# Mutating a nanobody against an RCK N-terminal domain

A leucine in a loop near the end of the target chain offers a binder a hydrophobic handhold, with a glutamate just before it and an aspartate shortly after. It belongs to an RCK N-terminal domain-containing protein from Campylobacterales, of which this sequence may be just one domain. The binder was a nanobody.

Target sequence: MLVIGDKLIHFENIFFISSIQDIKNTKANSTLIFNYDEVLLKYVSENSISSAVIVTSIKEAIYANCLNAKYIISNQDLAKEIQKIADNYMFDSKNLAIIKSNDEFEQIAKNEIDGAIYEYLLELSDS

Starting nanobody: EVQLVESGGGLVQTGDSLRLSCAASGSTDDIYIMAWFRQAPGKQRELVARVYNGGGTQYADFAKVRFTISRDTAKQTVYLQMSSLRPEDTAVYYCAVAAYPREYWGQGTQVTVSS

Predicted starting complex, target first:
């Protein structure tokens, strides 16, 4: 099971972006997180930039996988649905469920989801 | 541990501009998100804007046109530029940061917009 954002588990450099212009503010060999956006997704795919795409539907997850996203990120309910599809179609993208703490590791593992990403990388608790 | 100090609040008139500042100190190397929230009397606290470590931004609908969030990474300081202020913008404005593995909140700064 992959884990991104935990204190004990090393993870790659991560930068959250909203536009192509934001890429200049990121380190080389980083993974770029963004909310699903066709322009950003096409750009990172064409330039072989590592991406983690936050999706809100199965359709968006399919596009993210087809356009070579390294990670597909969603809430836990959607991540369970995406994982069934990802396993059936052998997605190269790894599917990540959003978690708040390590207390949730067992539930993610029992649902056979590829991994988890900590919410603090994505949003504050009141947003 | 991160400590947050807000400044720049005060009493202003409708149509005025105001710039809020929030300086983060302490263990600031892993700040992923810096944000402004506000809470008006008797209302729930609500997001105004946030900025990510990659420069991405997100605004509440009421803030999209009139407010601009920015940060100075070297100073670990986040700003909220507010323009065309209205009485409904009257609230306590809170700075917040997401820094591995927790969230930190400032004490708040009062903004009051008179007619």
């Amino acid at each position: 099971m992959l884990v991104i954002g935990d204190k004990l588990i090393h993870f790659e450099n991560i930068f959250f972006i909203s536009s192509i212009q934001d890429i200049k503010n990121t380190k080389a060999n980083s993974t770029l997180i963004f909310n699903y956006d066709e322009v950003l997704l096409k750009y990172v795919s064409e330039n072989s930039i590592s991406s983690a795409v936050i999706v809100t539907s199965i359709k968006e997850a399919i596009y993210a996988n087809c356009l070579n996203a390294k990670y597909i990120i969603s809430n836990q309910d959607l991540a369970k649905e995406i994982q069934k599809i990802a396993d059936n179609y052998m997605f190269d993208s790894k599917n990540l469920a959003i978690i708040k703490s390590n207390d949730e590791f067992e539930q993610i593992a029992k649902n056979e989801i590829d991994g988890a990403i900590y919410e603090y990388l994505l949003e504050l608790s009141d947003s | 541990e991160v400590q947050l100090v807000e400044s720049g609040g005060g009493l202003v008139q409708t149509g005025d501009s105001l710039r809020l500042s929030c300086a983060a100190s302490g263990s600031t190397d892993d700040i992923y998100i810096m944000a402004w929230f506000r809470q008006a009397p008797g209302k729930q606290r609500e997001l105004v804007a946030r900025v990510y470590n990659g420069g991405g931004t997100q605004y509440a609908d009421f803030a999209k046109v009139r407010f601009t969030i920015s940060r100075d990474t070297a100073k670990q300081t986040v700003y909220l530029q507010m323009s065309s202020l209205r009485p409904e913008d009257t609230a306590v404005y809170y700075c917040a940061v997401a820094a591995y593995p927790r969230e930190y909140w400032g004490q708040g700064t009062q903004v009051t917009v008179s007619s």

Residues are numbered sequentially along each chain, not by an antibody scheme. All structures and binding effects here are model predictions, and experiments might show something different.

In the starting model, that leucine, target L124, was surrounded by binder I33, F37, A98 and E103. The binder's CDR2 loop lay along the target strand containing I14, F15 and F16, while CDR1 and CDR3 both reached target Y120. Each round mutated the best design so far and was compared with it.

## Round 1: Y32L

Binder Y32, in CDR1, packed against target Y120 and L121. With leucine there, the nanobody was predicted to bind worse, and the mutation was dropped. The model could not place the variant reliably, so the cause is unclear, but a hydrophobic side chain alone did not seem enough to replace the tyrosine.

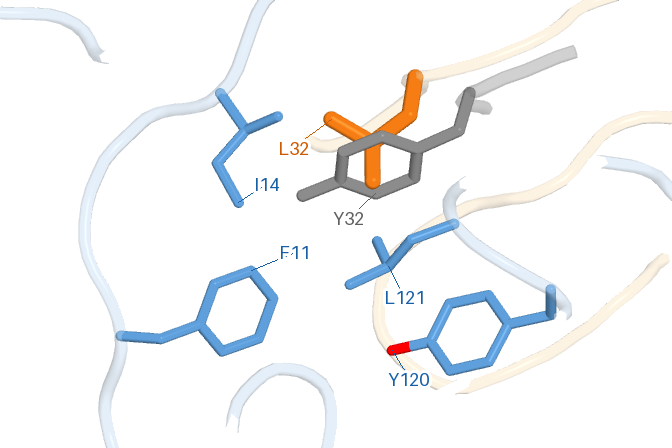
Y32L beside target F11, I14, Y120 and L121, with the old side chain gray, the new one orange and target residues blue. Throughout, dashed lines are the polar contacts of just the one model drawn; only those that persist from model to model count as bonds in the text.

## Round 2: E103S

Binder E103, in CDR3, rested against target L124 and S125 and hydrogen-bonded to S125. The serine variant was predicted to bind far better and became the best design so far.

S103 hydrogen-bonded to target E123, and the nanobody shifted. Binder D30 reached target K7, and binder Y32 gained target F11 and the I14 backbone. Binder I33 left target L122 and E123, and binder R45 lost its salt bridge with target D126. Removing a long, negative side chain near two target acids probably allowed a more comfortable fit.

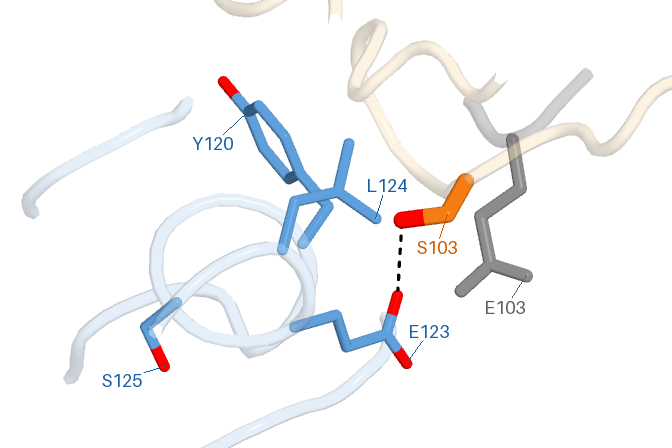
E103S with target Y120, E123, L124 and S125.

## Round 3: Q58E/A99K

Binder Q58, in CDR2, hydrogen-bonded to the backbone of target F16 and packed against D22; binder A99, in CDR3, only grazed target Y120. The pair was predicted to bind worse and was set aside.

E58 put a negative charge beside target D22, and K99 made no new contact. Binder D30 also lost its packing and salt bridge with target K7. Repulsion from D22 is a plausible cause, though this round could not separate the mutations.

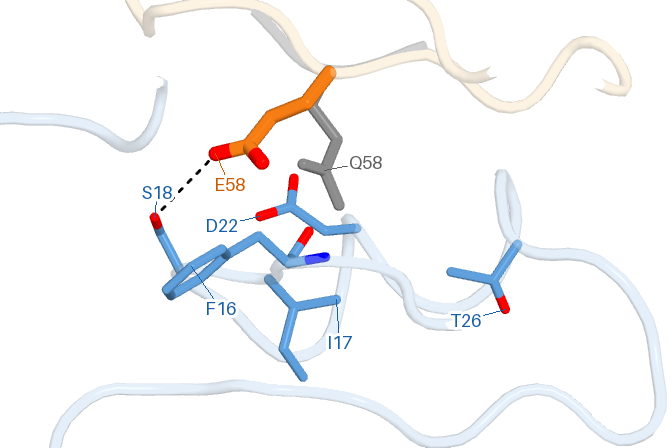
Q58E with target F16, S18, D22 and T26.

## Round 4: Y52H/S103R

Binder Y52, in CDR2, packed on target F15 and hydrogen-bonded to the F16 backbone, while binder S103 bonded to target E123. This variant was predicted to bind far worse and was discarded.

No dependable arrangement of the complex emerged. Histidine may have covered F15 poorly, or arginine may have been too large despite a charge that complements E123.

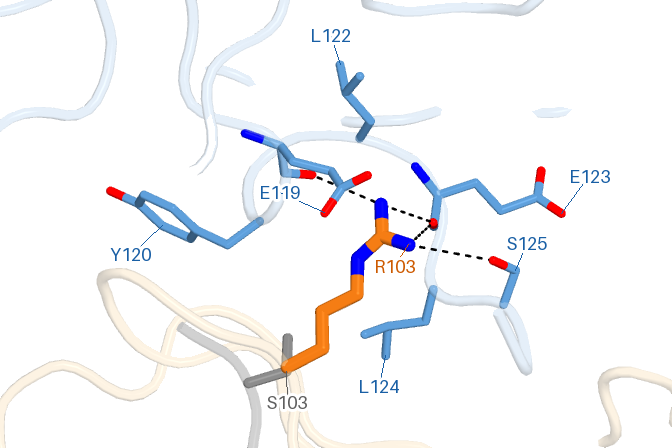
S103R with target Y120, E123, L124 and S125.

## Round 5: Y32Q/R50L

Binder Y32 now touched target F11, I14 and L121 and hydrogen-bonded to the I14 backbone. Binder R50, in CDR2, packed on target F16, bonded to the F16 and L124 backbones and formed a salt bridge with D126. Together, the mutations were predicted to bind better, and both were carried forward.

Q32 settled against target Y120 and L121, and L50 against S125. Binder I33 lost target L124, and binder Q58 lost its bond to target F16. With so many interactions gone, the contacts do not explain the gain, and neither mutation can be credited alone.

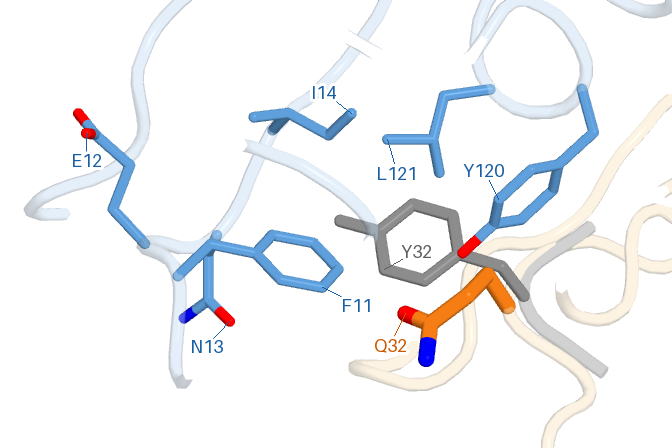
Y32Q with target F11, I14, Y120 and L121.

## Round 6: G56A/T57N

In CDR2, binder G56 had only marginal contact with target F15 and N25, and binder T57 with N25. The variant was predicted to bind about as well as before, so neither mutation was kept.

A56 packed against target F15, while N57 stayed at the fringe of N25. There appeared to be room for a methyl group at position 56, though the pair brought no net benefit.

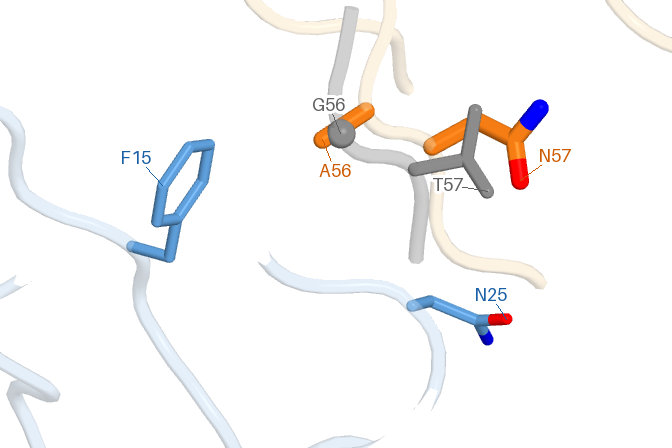
G56A/T57N with target F15 and N25.

## Round 7: Q58T

Binder Q58 by now only brushed target F16, S18, D22 and S125. Threonine left predicted binding essentially unchanged, and glutamine stayed. T58 lay loosely beside target F16 and D22, suggesting that one neutral polar residue could stand in for another in this design.

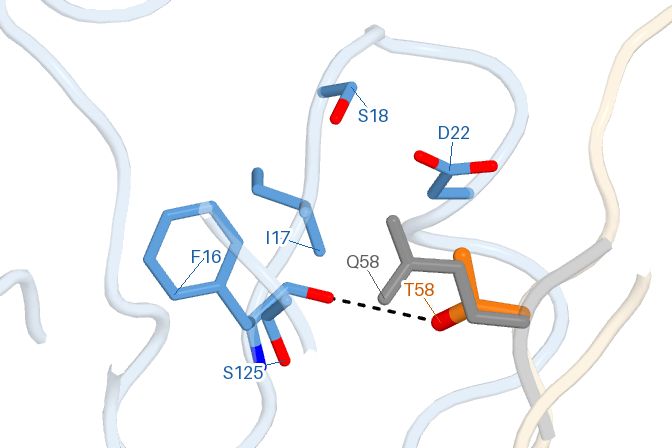
Q58T with target F16, S18, D22 and S125.

## Round 8: A99V/S103N

Both mutations fell in CDR3, where binder A99 skimmed target Y120 and binder S103 hydrogen-bonded to target E123. The resulting nanobody was predicted to bind far worse and was rejected.

Its position on the target was uncertain. Asparagine can donate hydrogen bonds as serine does, so added bulk at either position is a reasonable suspect.

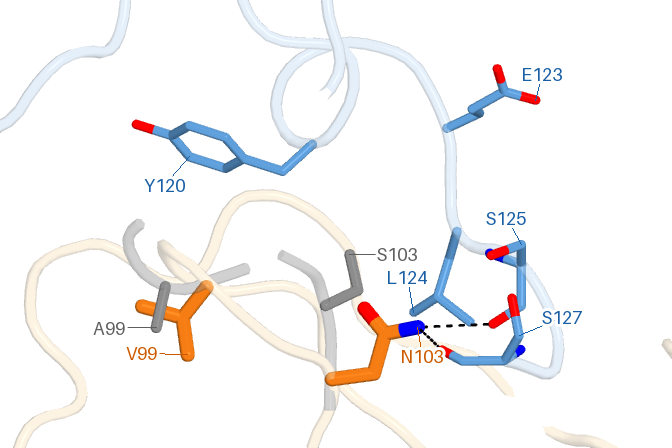
A99V/S103N with target Y120, E123, L124 and S125.

## Round 9: G56L/A98R

Binder G56 lay just within reach of target F15 and N25, and binder A98, in CDR3, packed against target Y120 and L124. With both replaced, the design was predicted to bind far worse, and it went no further.

The model found no convincing complex. A long, charged arginine would probably fit badly where a methyl group had nestled against two bulky residues, although L56 may also have contributed.

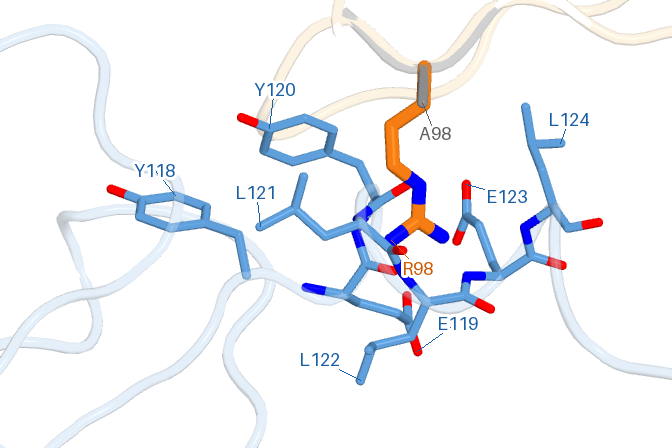
A98R, with the variant laid onto the earlier design's pose, beside target Y120, L121, E123 and L124.

## Round 10: Q58E

Binder Q58, still in light contact with target F16, S18, D22 and S125, was changed on its own. Glutamate was predicted to bind worse and was not adopted.

E58 again sat close to target D22, and binder I33 regaining target L124 did not compensate. Glutamine and glutamate are nearly the same shape, and threonine had been tolerated, so charge repulsion is the likeliest explanation.

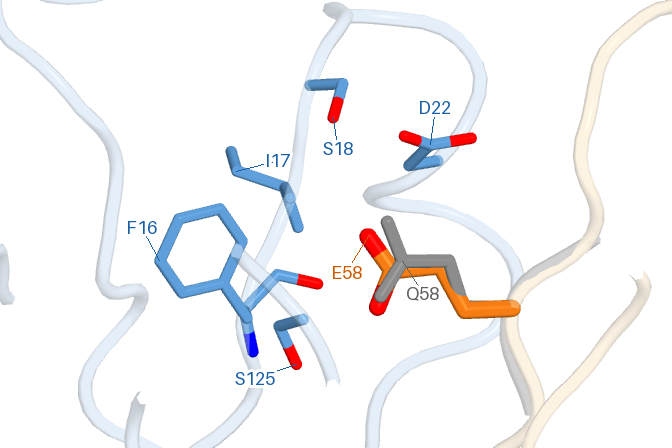
Q58E with target F16, S18, D22 and S125.

## Round 11: Q32W/Y100Q

Binder Q32 packed on target Y120 and L121, while binder Y100, in CDR3, spanned target D6, K7, Y118 and Y120. The double mutant was predicted to bind far worse, so both residues stayed as they were.

It had no trustworthy placement on the target. Losing the broad ring of Y100 could have undone the packing there, or tryptophan could have crowded position 32.

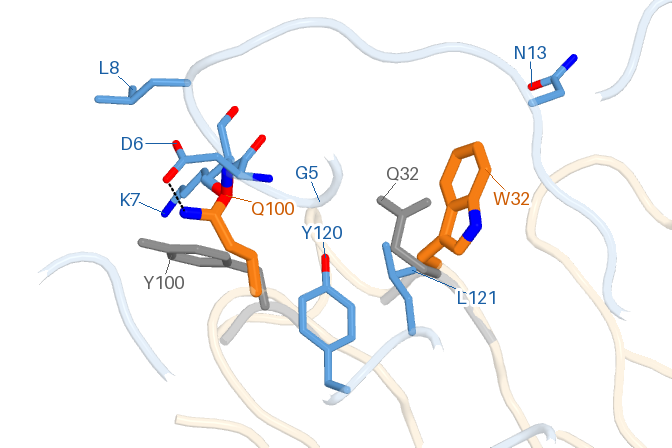
Q32W/Y100Q with target D6, K7, Y120 and L121.

## Round 12: L50R/Q58E

Binder L50 rested on target S125, and binder Q58 lay loosely near target F16 and D22. This combination was predicted to bind worse and was abandoned.

R50 packed on target F16 and bonded to its backbone, but E58 pressed against the like-charged target D22. Binder I33 regained target L124, while binder D30 lost target K7. Since Q58E had been unfavorable alone, the result says little against arginine.

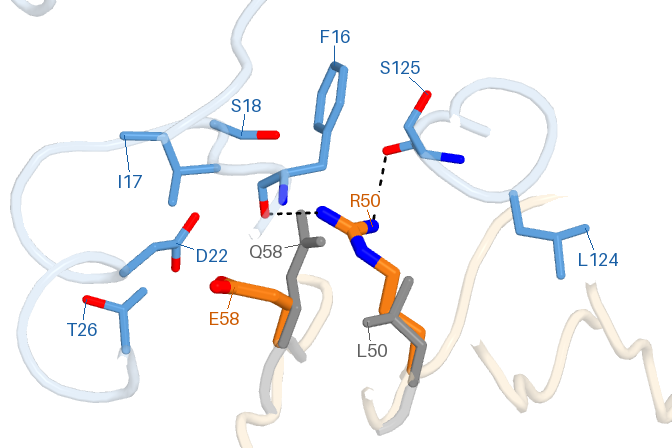
L50R/Q58E with target F16, D22, L124 and S125.

## Round 13: L50R/S103D

Here the mutations replaced binder L50, against target S125, and binder S103, the hydrogen-bond partner of target E123. The nanobody was predicted to bind far worse, and neither was retained.

The complex could not be modelled with confidence. Aspartate is the stronger suspect, since it would face an acid with another acid, whereas R50 had already been part of a favorable design in round 2.

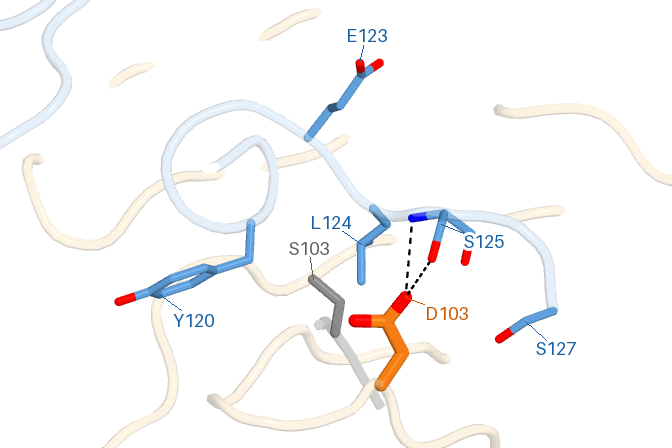
S103D with target Y120, E123, L124 and S125.

## Round 14: T57H/R102L

Binder T57 hardly reached target N25, and binder R102, in CDR3, hardly reached target Y120. The variant was predicted to bind far worse and was dropped.

The nanobody shifted: the H57 backbone bonded to target S18, and L102 made no stable contact. Binder I33 gained target E123 and L124, and binder Y52 bonded to the target L122 backbone but left F15. Binder D30 and L50 lost target K7 and S125, respectively. This partly resembled the starting arrangement, suggesting that even peripheral residues can influence how the binder sits.

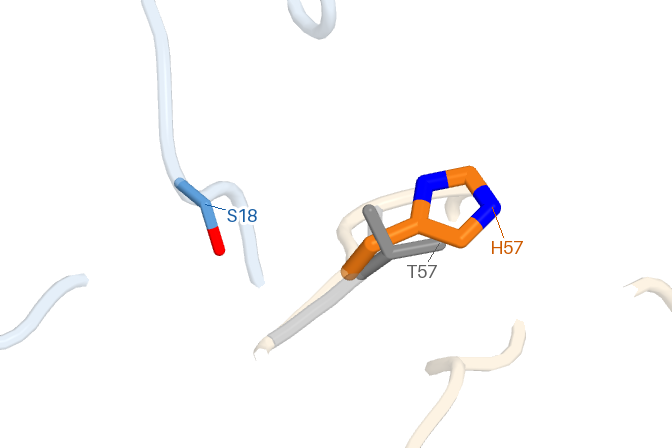
T57H, with the old binder laid onto the new pose, beside target S18.

## Round 15: A99S

Binder A99 sat at the edge of target Y120. The serine variant was predicted to bind much the same, and alanine was retained. S99 made equally faint contact with target Y120, so its hydroxyl apparently found nothing useful to do.

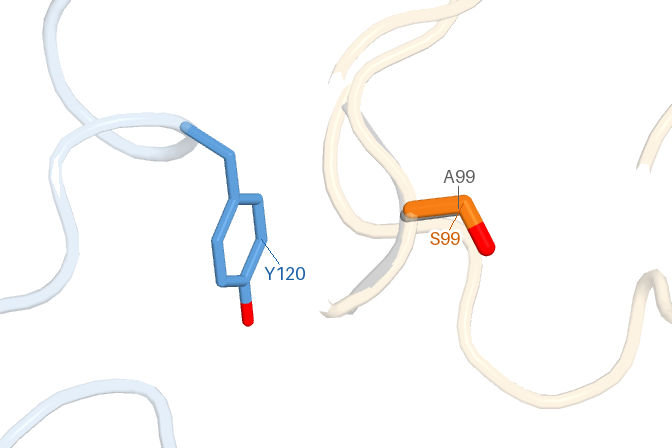
A99S with target Y120.

## Round 16: L50R/G56V

Binder L50 packed on target S125, and binder G56 only skirted target F15 and N25. The pair was predicted to bind better and became the best design so far.

R50 packed on target F16 and hydrogen-bonded to the L124 backbone, while V56 packed on target F15 and K27. Binder I33 regained target L124, framework L47 met target D126, and binder Q58 recovered its bond to the target F16 backbone. Valine plausibly filled space that glycine had left empty while arginine bridged strand and loop, but neither was tested alone.

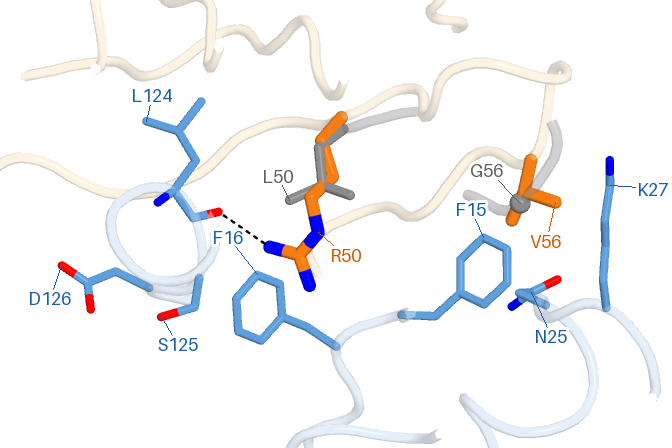
L50R/G56V with target F15, F16, K27 and L124.

## Round 17: A99G

Binder A99 still made only glancing contact with target Y120. With glycine, the design was predicted to bind worse, so alanine remained. G99 grazed target Y120 just as alanine had, leaving the loss unexplained by contacts. Since serine had been tolerated, glycine may have made CDR3 too flexible.

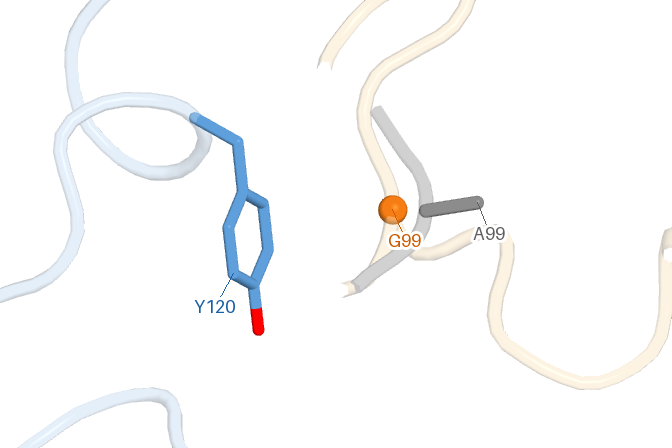
A99G with target Y120.

## The resulting design

The best design overall came from round 16. It carried Y32Q, G56V and E103S, with position 50 back to its original arginine. It was predicted to bind far better than the starting nanobody, and its interface was modelled with confidence.

Final nanobody: EVQLVESGGGLVQTGDSLRLSCAASGSTDDIQIMAWFRQAPGKQRELVARVYNGGVTQYADFAKVRFTISRDTAKQTVYLQMSSLRPEDTAVYYCAVAAYPRSYWGQGTQVTVSS

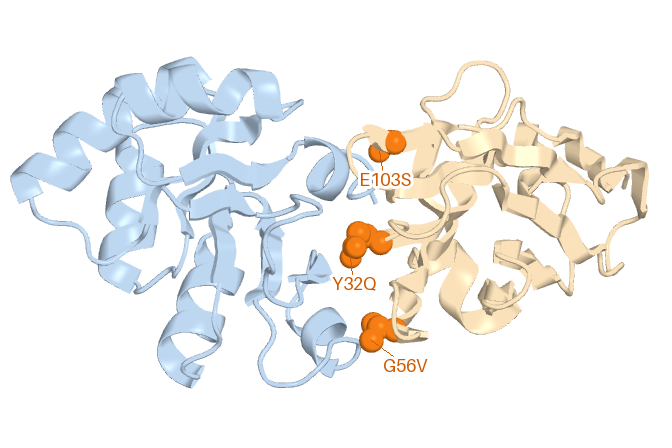
The whole final complex, with the target pale blue, the binder pale orange and side chains that differ from the start as orange spheres.

## What this target wants from a binder

The predictions favor a hydrophobic cradle for target L124, supplied by binder I33, F37, A96, A98 and W105. Beside it, they favor a small, neutral hydrogen-bond donor at binder position 103, facing target E123. Serine there gave the clearest gain from a single mutation.

Along the target's F15 and F16, the favored design used binder Y52 and R50 for packing and for hydrogen bonds to the target backbone, a modest hydrophobic residue at 56, and a neutral polar one at 58. Around target Y120, it used glutamine at 32 and tyrosine at 100, with binder D30 pairing with target K7. Alanine or serine suited binder position 99.

The predictions argue against acids at binder positions 58 and 103, near target D22 and E123, against glycine at 99, and against leucine in place of the original tyrosine at 32. Larger residues at 98, 99 and 103, and replacements for Y52, Y100, T57 together with R102, also deserve caution, although that evidence came only from paired mutations.